# Tuning an antibody against YktA

The target is YktA, a UPF0223 family protein from Bacillus subtilis. The antibody's site spans a loop near the target's N-terminus and the helix that follows.

Target sequence: MEYQYPMNEDWTTEEAVDVIAFFQQVELAYEKGADREELLKAYRRFKEIVPGKAEEKKLCGEFEEQSTYSPYRTVKQARESDHAKIKM

Starting antibody Fv: VH: EVQLVQSGAEVKKPGSSVKVSCKASGGNFRLDLTSWVRQAPGQGLEWMGVILIVIDKTNYAQKFQGRVTITADESTSTAYMELSSLRSEDTAVYYCAREVTSPSGGYSTIYWGQGTLVTVSS VL: NFMLTQPHSVSESPGKTVTISCTRSSGSIRKSKYQWYQQRPGSAPTTVIYDGTIRPSGVPDRFSGSIDSSSNSASLTISGLKTEDEADYYCQSNDPKRDTYVFGGGTKLTVL

Predicted complex (target, then binder):
């Protein structure tokens, strides 16, 4: 499935890569299943780059609009699950 | 399988420009990072710049700022490096290197092209 | 901006173990990712370690990477040395402040 990732031109290359990696974990969770610890690690890094709740909601909303996958529900399930693999 | 195939060797005169191509196969070209690295005879590896194609973001080493341009063509999965105002010290092997996305998400190993010898002589 | 310092050369006998250091001149070693590349004479580099400690598929398990905060260095260790390991080895990291990449000067490994 080909869509645009939400992007901020002010991010460094490493920041952009790490944001993409978080959204890839969300994709993996819906498609084949994601490793819980890797998903949560990617989310923590995403929050370092995007610490404000308003910007997080905007970016995750844009991603969900394009992909139909929910970053919020995915992170919530990863936090609450005791399974090593998260499958949405 | 990820593979990178570069254009052939070139001989250039001082003051001219060179454009080296790097055709990629495998992986997700749009999401991958493509770097250009050169190596003068008997010398080490020297980073020139990088492109993240999905957002058209380029960064260049300060030494090459103003002389180097890195571009990509998604339709042919080909990255390009153009170096202008060539001097004899630009004689080197030029490599493309591609940091690819992993099947488990995120970025992983780096693949290297075979190299392109550019000789600058009068 | 910082430098990555490697020994110019190292040598060791087949079957033995060698460690190649890569010392970061400023900033914490733990805040950046480190790659190790092998370059045999006349060939393109290949990746033997990425992200400090991870081997790409196809790289023998006798290659390992490590990070040491106390010396602010990354290391490549090659055990069970073979003559085919004779090559130049480069470490590489990033400068997050300038959004640029930095290579070490390279280390020539001789297997006697």
């Amino acid at each position: 499935m080909e869509y645009q990732y939400p992007m901020n031109e002010d991010w460094t290359t490493e920041e952009a890569v790490d944001v993409i990696a978080f959204f890839q974990q969300v994709e993996l969770a819906y498609e084949k299943g994601a490793d819980r610890e890797e998903l949560l690690k990617a989310y923590r890094r995403f929050k370092e780059i995007v610490p404000g709740k308003a910007e997080e909601k905007k970016l995750c909303g844009e991603f969900e609009e394009q992909s139909t996958y929910s970053p919020y529900r995915t992170v919530k399930q990863a936090r609450e699950s005791d399974h090593a693999k998260i499958k949405m | 399988e990820v593979q990178l195939v570069q254009s052939g060797a070139e001989v250039k005169k001082p003051g001219s420009s060179v454009k080296v191509s790097c055709k990629a196969s495998g992986g997700n070209f749009r999401l991958d990072l493509t770097s250009w690295v050169r190596q003068a005879p008997g010398q080490g590896l020297e980073w020139m710049g990088v492109i993240l194609i999905v957002i058209d973001k380029t960064n260049y080493a300060q030494k090459f700022q103003g002389r180097v341009t890195i571009t990509a063509d998604e339709s042919t999965s080909t990255a390009y490096m153009e170096l202008s105002s060539l001097r004899s010290e630009d004689t080197a092997v030029y490599y493309c290197a591609r940091e690819v996305t992993s099947p488990s998400g995120g970025y992983s190993t780096i693949y290297w092209g075979q190299g392109t010898l550019v000789t600058v002589s009068s | 901006n910082f430098m990555l310092t490697q020994p110019h050369s190292v040598s060791e006998s087949p079957g033995k173990t060698v460690t190649i250091s890569c010392t970061r001149s400023s900033g914490s070693i733990r805040k950046s990712k480190y790659q190790w590349y092998q370059q045999r004479p006349g060939s393109a580099p290949t990746t033997v370690i990425y992200d400090g400690t991870i081997r790409p598929s196809g790289v023998p398990d006798r290659f390992s990477g490590s990070i040491d905060s106390s010396s602010n260095s990354a290391s490549l260790t090659i055990s069970g040395l073979k003559t085919e390991d004779e090559a130049d080895y480069y470490c590489q990291s990033n400068d997050p402040k300038r959004d640029t990449y930095v290579f070490g000067g390279g280390t020539k490994l001789t297997v006697l």

Numbering is sequential along each chain, with antibody residues marked VH or VL. Every structure and binding outcome here is computed, not measured.

At the start, VH R30, L31 and I55 meet target loop residues Q4, Y5 and M7, respectively. VH K57, VH N59 and VL D99 gather around target T13, while VL N94 hydrogen-bonds to target E14. Each mutant is made from the best design so far, called the template.

## 1. VH I55F and VL N94H

Q: What happens when both positions gain a ring?

A: The pair is expected to help slightly, and the mutant becomes the template. VH I55 touched only target M7, whereas phenylalanine also reaches Y5, P6, A16 and I20, a largely nonpolar patch suited to a broad ring. VL H94 keeps the hydrogen bond to target E14 and adds packing. Either substitution could supply the gain.

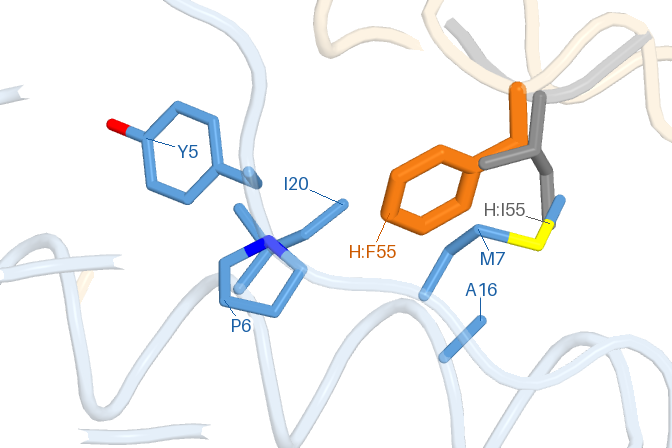
VH I55F, with the old side chain gray, the new one orange and target Y5, P6, M7, A16 and I20 blue. Each close-up shows one of several predicted models, with close polar atoms joined by dashes; a bond that most other predictions lack is treated as absent in the text.

## 2. VH L33Q, K57S and Y107R

Q: How does this combination fare?

A: It is expected to hurt badly, so the template stays. VH L33 lay against target T13 and V17, VH K57 bonded to the backbone of target W11, and VH Y107 touched target E14. The mutant cannot be placed reliably on the target, and no single substitution can be blamed.

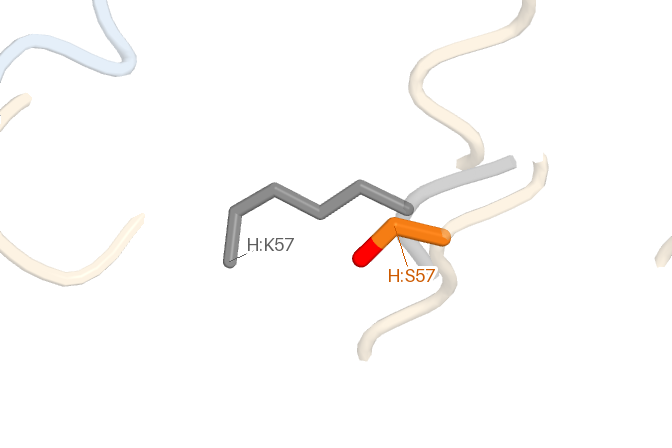
VH K57S, with the old binder laid onto the new pose and no target residue near enough to draw.

## 3. VL K33P

Q: What does proline do in CDR-L1?

A: On its own, it is expected to hurt greatly and is dropped. VL K33 had no stable target contact, yet the mutant's placement becomes uncertain. Proline may distort the loop, but the contacts offer no explanation.

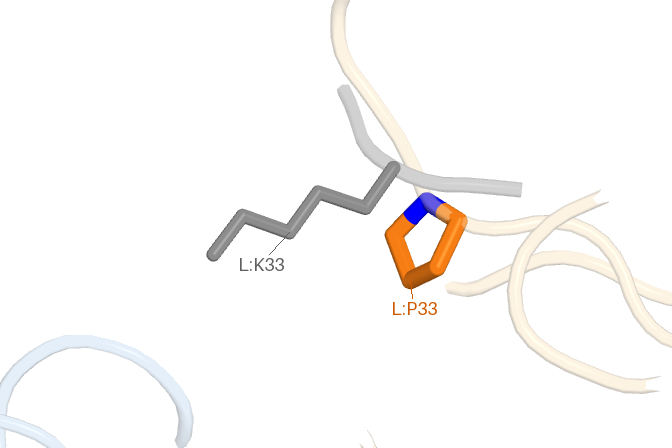
VL K33P, with no target residue close enough to show.

## 4. VH V54I and VL K33P

Q: What if that proline comes with a larger side chain in CDR-H2?

A: Together they are expected to hurt, leaving the template unchanged. VH V54 grazed target Q4 and I20, while isoleucine rests against Y5. However, VH F55 loses target Y5 and A16, and VL P33 has no lasting contact. The isoleucine's own worth remains unclear.

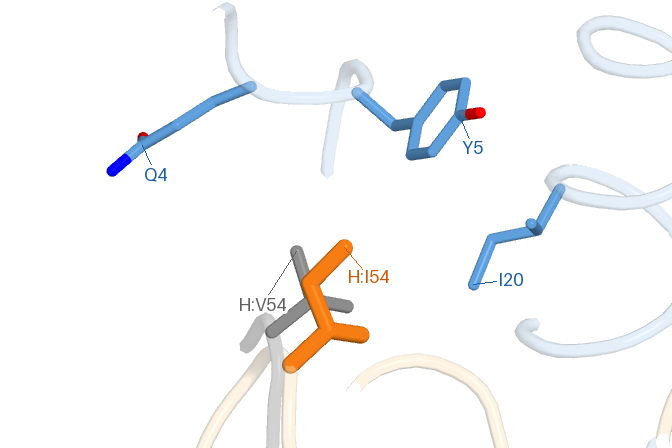
VH V54I beside target Q4, Y5 and I20.

## 5. VH G106A

Q: Does an added methyl group in CDR-H3 matter?

A: It is expected to help greatly and joins the template. Glycine only brushed target D18, and alanine has no steady contact. Elsewhere, VL K33 gains a salt bridge to target E14 and VL Y101 meets target T13, although acidic VH E99 also approaches E14. Alanine may act indirectly by restricting the loop's shape.

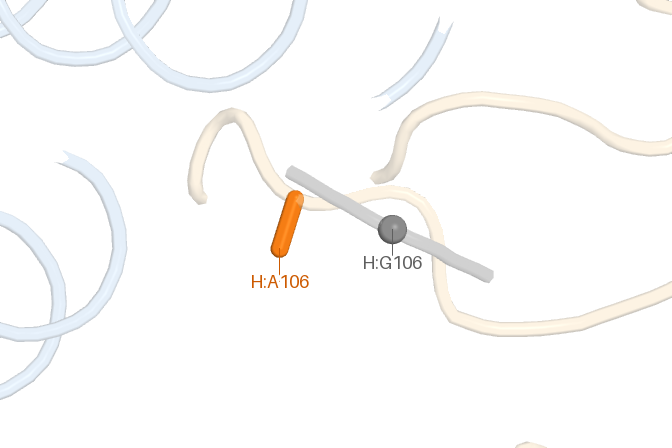
VH G106A, with the old binder overlaid on the new pose and no target residue within drawing range.

## 6. VH L31N

Q: Can asparagine stand in for this leucine?

A: The substitution is expected to hurt and is not kept. Leucine touched target Y5 and Q24. Asparagine hydrogen-bonds to Y5 and touches I20, but VH R30 loses its bond to target Q4. The new polar contact may not repay the cost of taking an amide out of water.

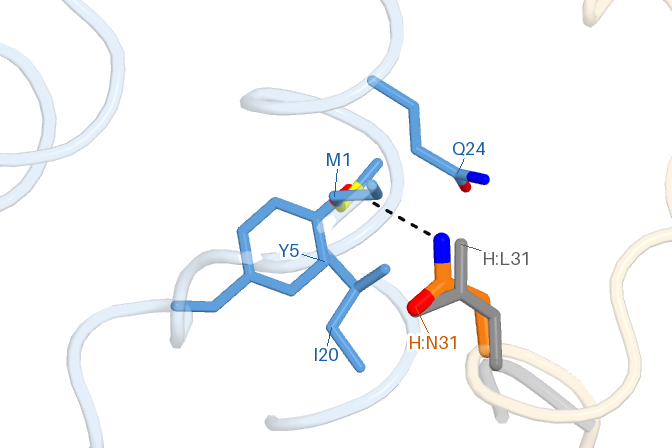
VH L31N with target M1, Y5, I20 and Q24.

## 7. VL H94Y

Q: How does tyrosine compare with histidine?

A: Little difference is expected, so histidine stays. Both rings lie against target E14, and tyrosine adds a hydrogen bond to target T12. Losses elsewhere may offset it, including the salt bridge from VL K33 to target D18.

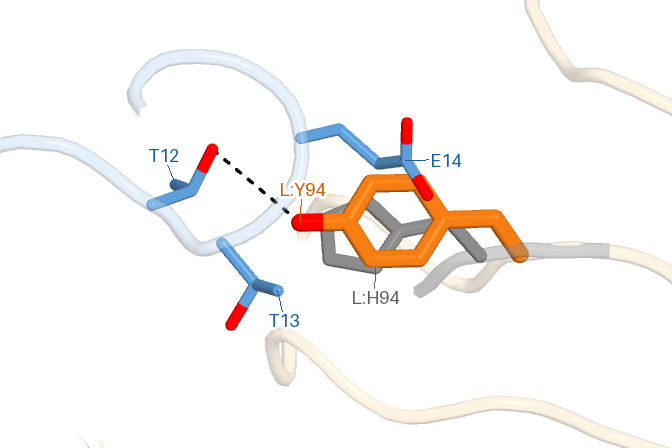
VL H94Y near target T12, T13 and E14.

## 8. VH R30V and K57H

Q: What follows from replacing these long, basic side chains?

A: This mutant is expected to hurt binding severely and is set aside. VH R30 bonded to target Q4 and the Y3 backbone, contacts that valine lacks. VH H57 bonds to target T13 but gives up lysine's bond to the W11 backbone. Reach probably matters, though the two effects are not separated.

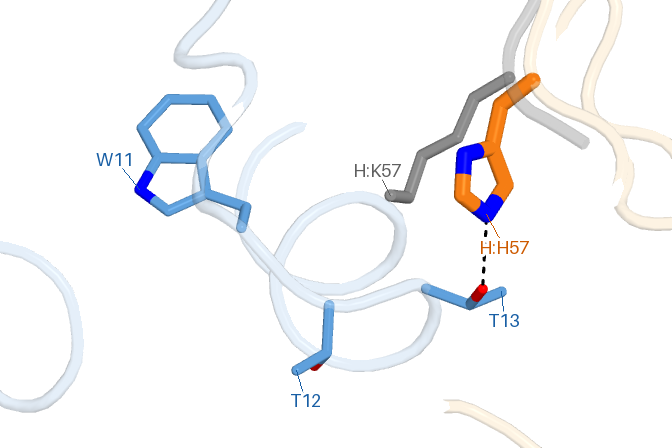
VH K57H beside target W11, T12 and T13.

## 9. VH F55I

Q: What if the original isoleucine returns?

A: Reverting is expected to hurt, and phenylalanine remains. Contact with target Y5, P6, M7, A16 and I20 shrinks to M7 alone. This isolated change suggests that the ring earns its place by spanning the target's loop and helix.

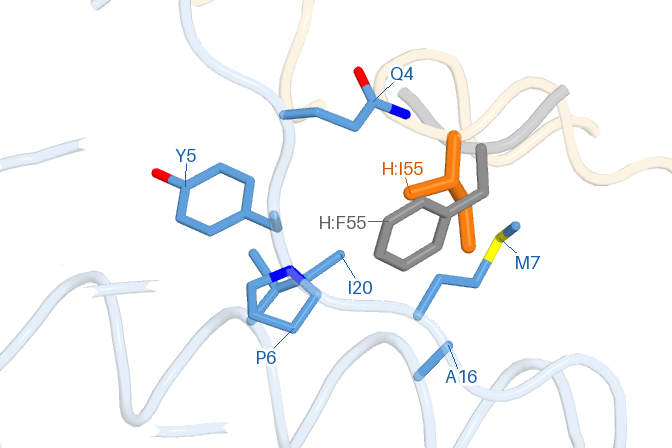
VH F55I with target Q4, Y5, P6, M7, A16 and I20.

## 10. VH L31N, VL S32H and VL Y101D

Q: How does the asparagine fare alongside these VL substitutions?

A: The trio is expected to hurt sharply, and none is retained. VH N31 again bonds to target Y5, and VL position 32 stays off the target. VL Y101 touched target T13 and bonded to E14, but aspartate does neither. Its negative charge may also be unwelcome near E14.

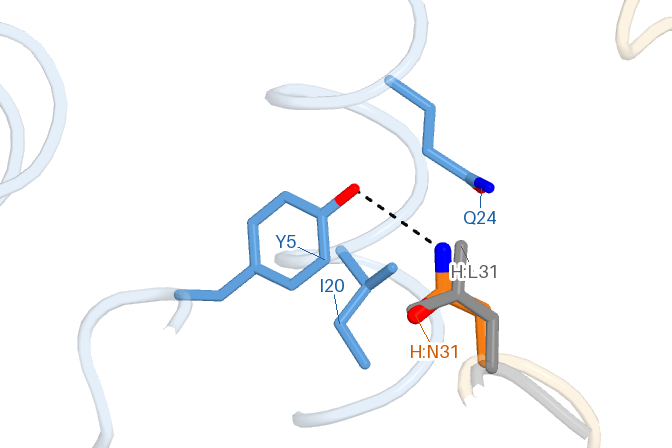
VH L31N among target Y5, I20 and Q24.

## 11. VH V54I, E99R and S104D

Q: What happens when the isoleucine accompanies charge changes in CDR-H3?

A: The combination is expected to help, and all three enter the template. VH R99 replaces a like-charge encounter with a salt bridge to target E14, although VL K33 loses its own bridge there. VH I54 trades valine's glancing contacts for packing on target Y5 and a backbone hydrogen bond to Q4. VH S104 skimmed target Q25 and L28, while aspartate has no stable partner. The charge reversal is a plausible contributor, but it is not isolated here.

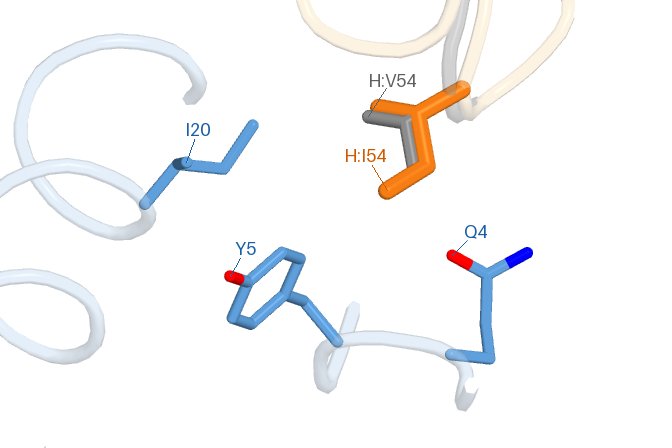
VH V54I against target Q4, Y5 and I20.

## 12. VH R99L

Q: Can leucine take the arginine's place?

A: Leucine is expected to hurt, so arginine stays. The salt bridge to target E14 gives way to a faint touch on V17. New packing by VH L31 and L33 apparently does not compensate, suggesting that the positive charge is useful.

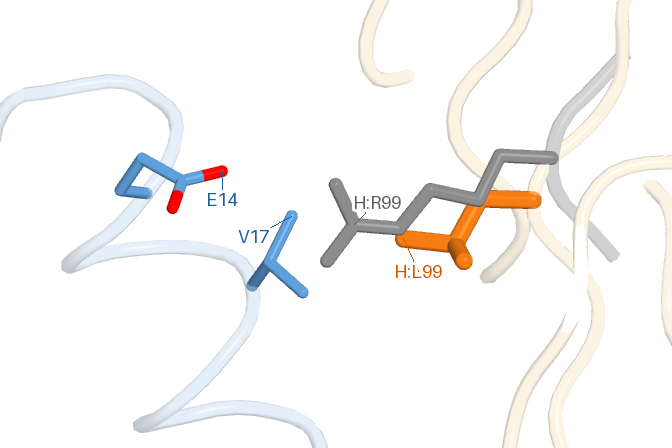
VH R99L near target E14 and V17.

## 13. VH I54H

Q: What does histidine do at this CDR-H2 position?

A: It is expected to hurt a great deal and is discarded. Like isoleucine, it contacts target Q4 and Y5, now bonding to the Y5 backbone. However, VH R30 loses target Y3, VH L33 loses target T13, and VH L52 loses target I20. The polar ring may unsettle the wider fit.

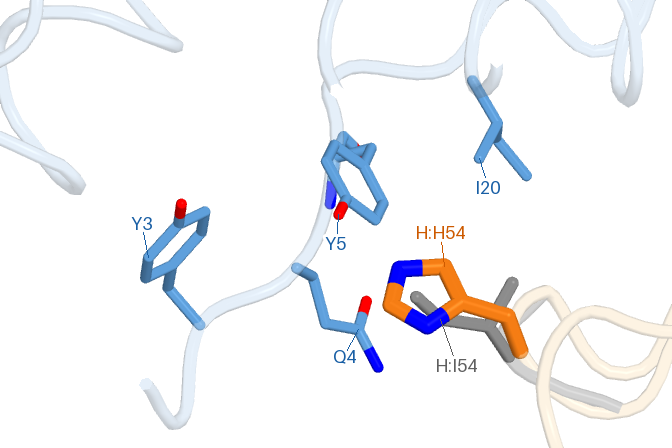
VH I54H with target Y3, Q4, Y5 and I20.

## 14. VH A106G and VL Y101R

Q: How does restoring glycine combine with arginine in CDR-L3?

A: The pair is expected to hurt heavily, and the template holds. VL R101 swaps tyrosine's hydrogen bond to target E14 for a salt bridge and also bonds to T13. VH G106 grazes target E38, where alanine had no steady contact, and VH I54 loses its bond to target Q4. Given mutant 5, glycine may be responsible, so the arginine cannot be judged alone.

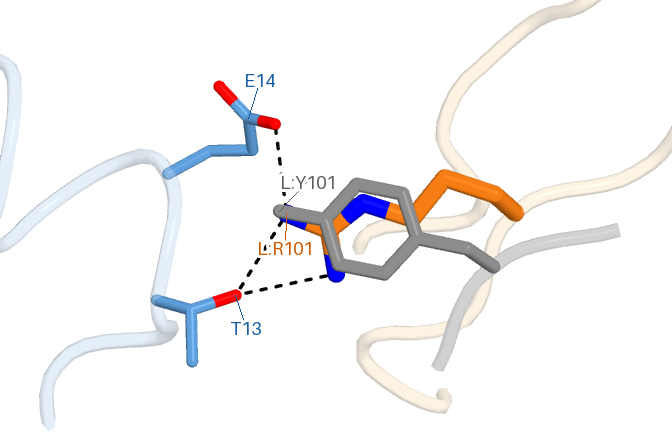
VL Y101R beside target T13 and E14.

## What YktA wants from a binder

The best design is mutant 11, predicted to bind far better than the start. It carries VH V54I, I55F, E99R, S104D and G106A, plus VL N94H.

Final sequence: VH: EVQLVQSGAEVKKPGSSVKVSCKASGGNFRLDLTSWVRQAPGQGLEWMGVILIIFDKTNYAQKFQGRVTITADESTSTAYMELSSLRSEDTAVYYCARRVTSPDGAYSTIYWGQGTLVTVSS VL: NFMLTQPHSVSESPGKTVTISCTRSSGSIRKSKYQWYQQRPGSAPTTVIYDGTIRPSGVPDRFSGSIDSSSNSASLTISGLKTEDEADYYCQSHDPKRDTYVFGGGTKLTVL

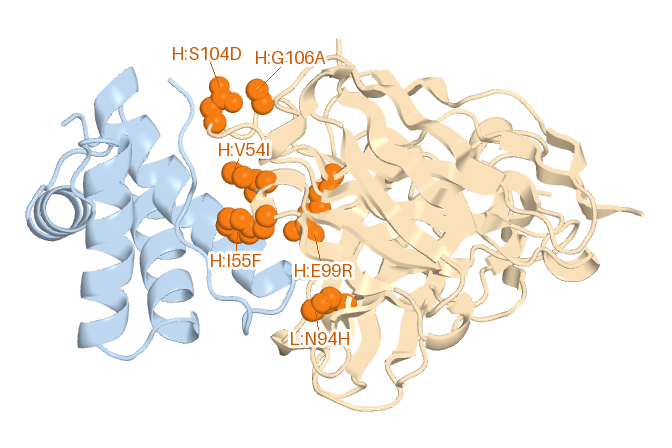
The final complex, with the target pale blue, the binder pale orange and side chains that differ from the start as orange spheres.

The predictions favor nonpolar side chains over target Y5, M7, A16 and I20, with aromatic VH F55 supported by VH L31, L52 and I54. They favor positive charge opposite the acidic helix: VH R99 at target E14, alongside the rings of VL H94 and Y101, and VL K33 at target D18. Long VH R30 and K57 reach the target backbone, while VH N59 and VL D99 hydrogen-bond to target T13. Alanine is preferred to glycine at VH 106, even without steady contact.

The predictions argue against proline at VL 33, asparagine at VH 31, histidine at VH 54, and shortening VH R30 and K57 together. A new hydrogen bond appears to be worth little when the surrounding fit suffers.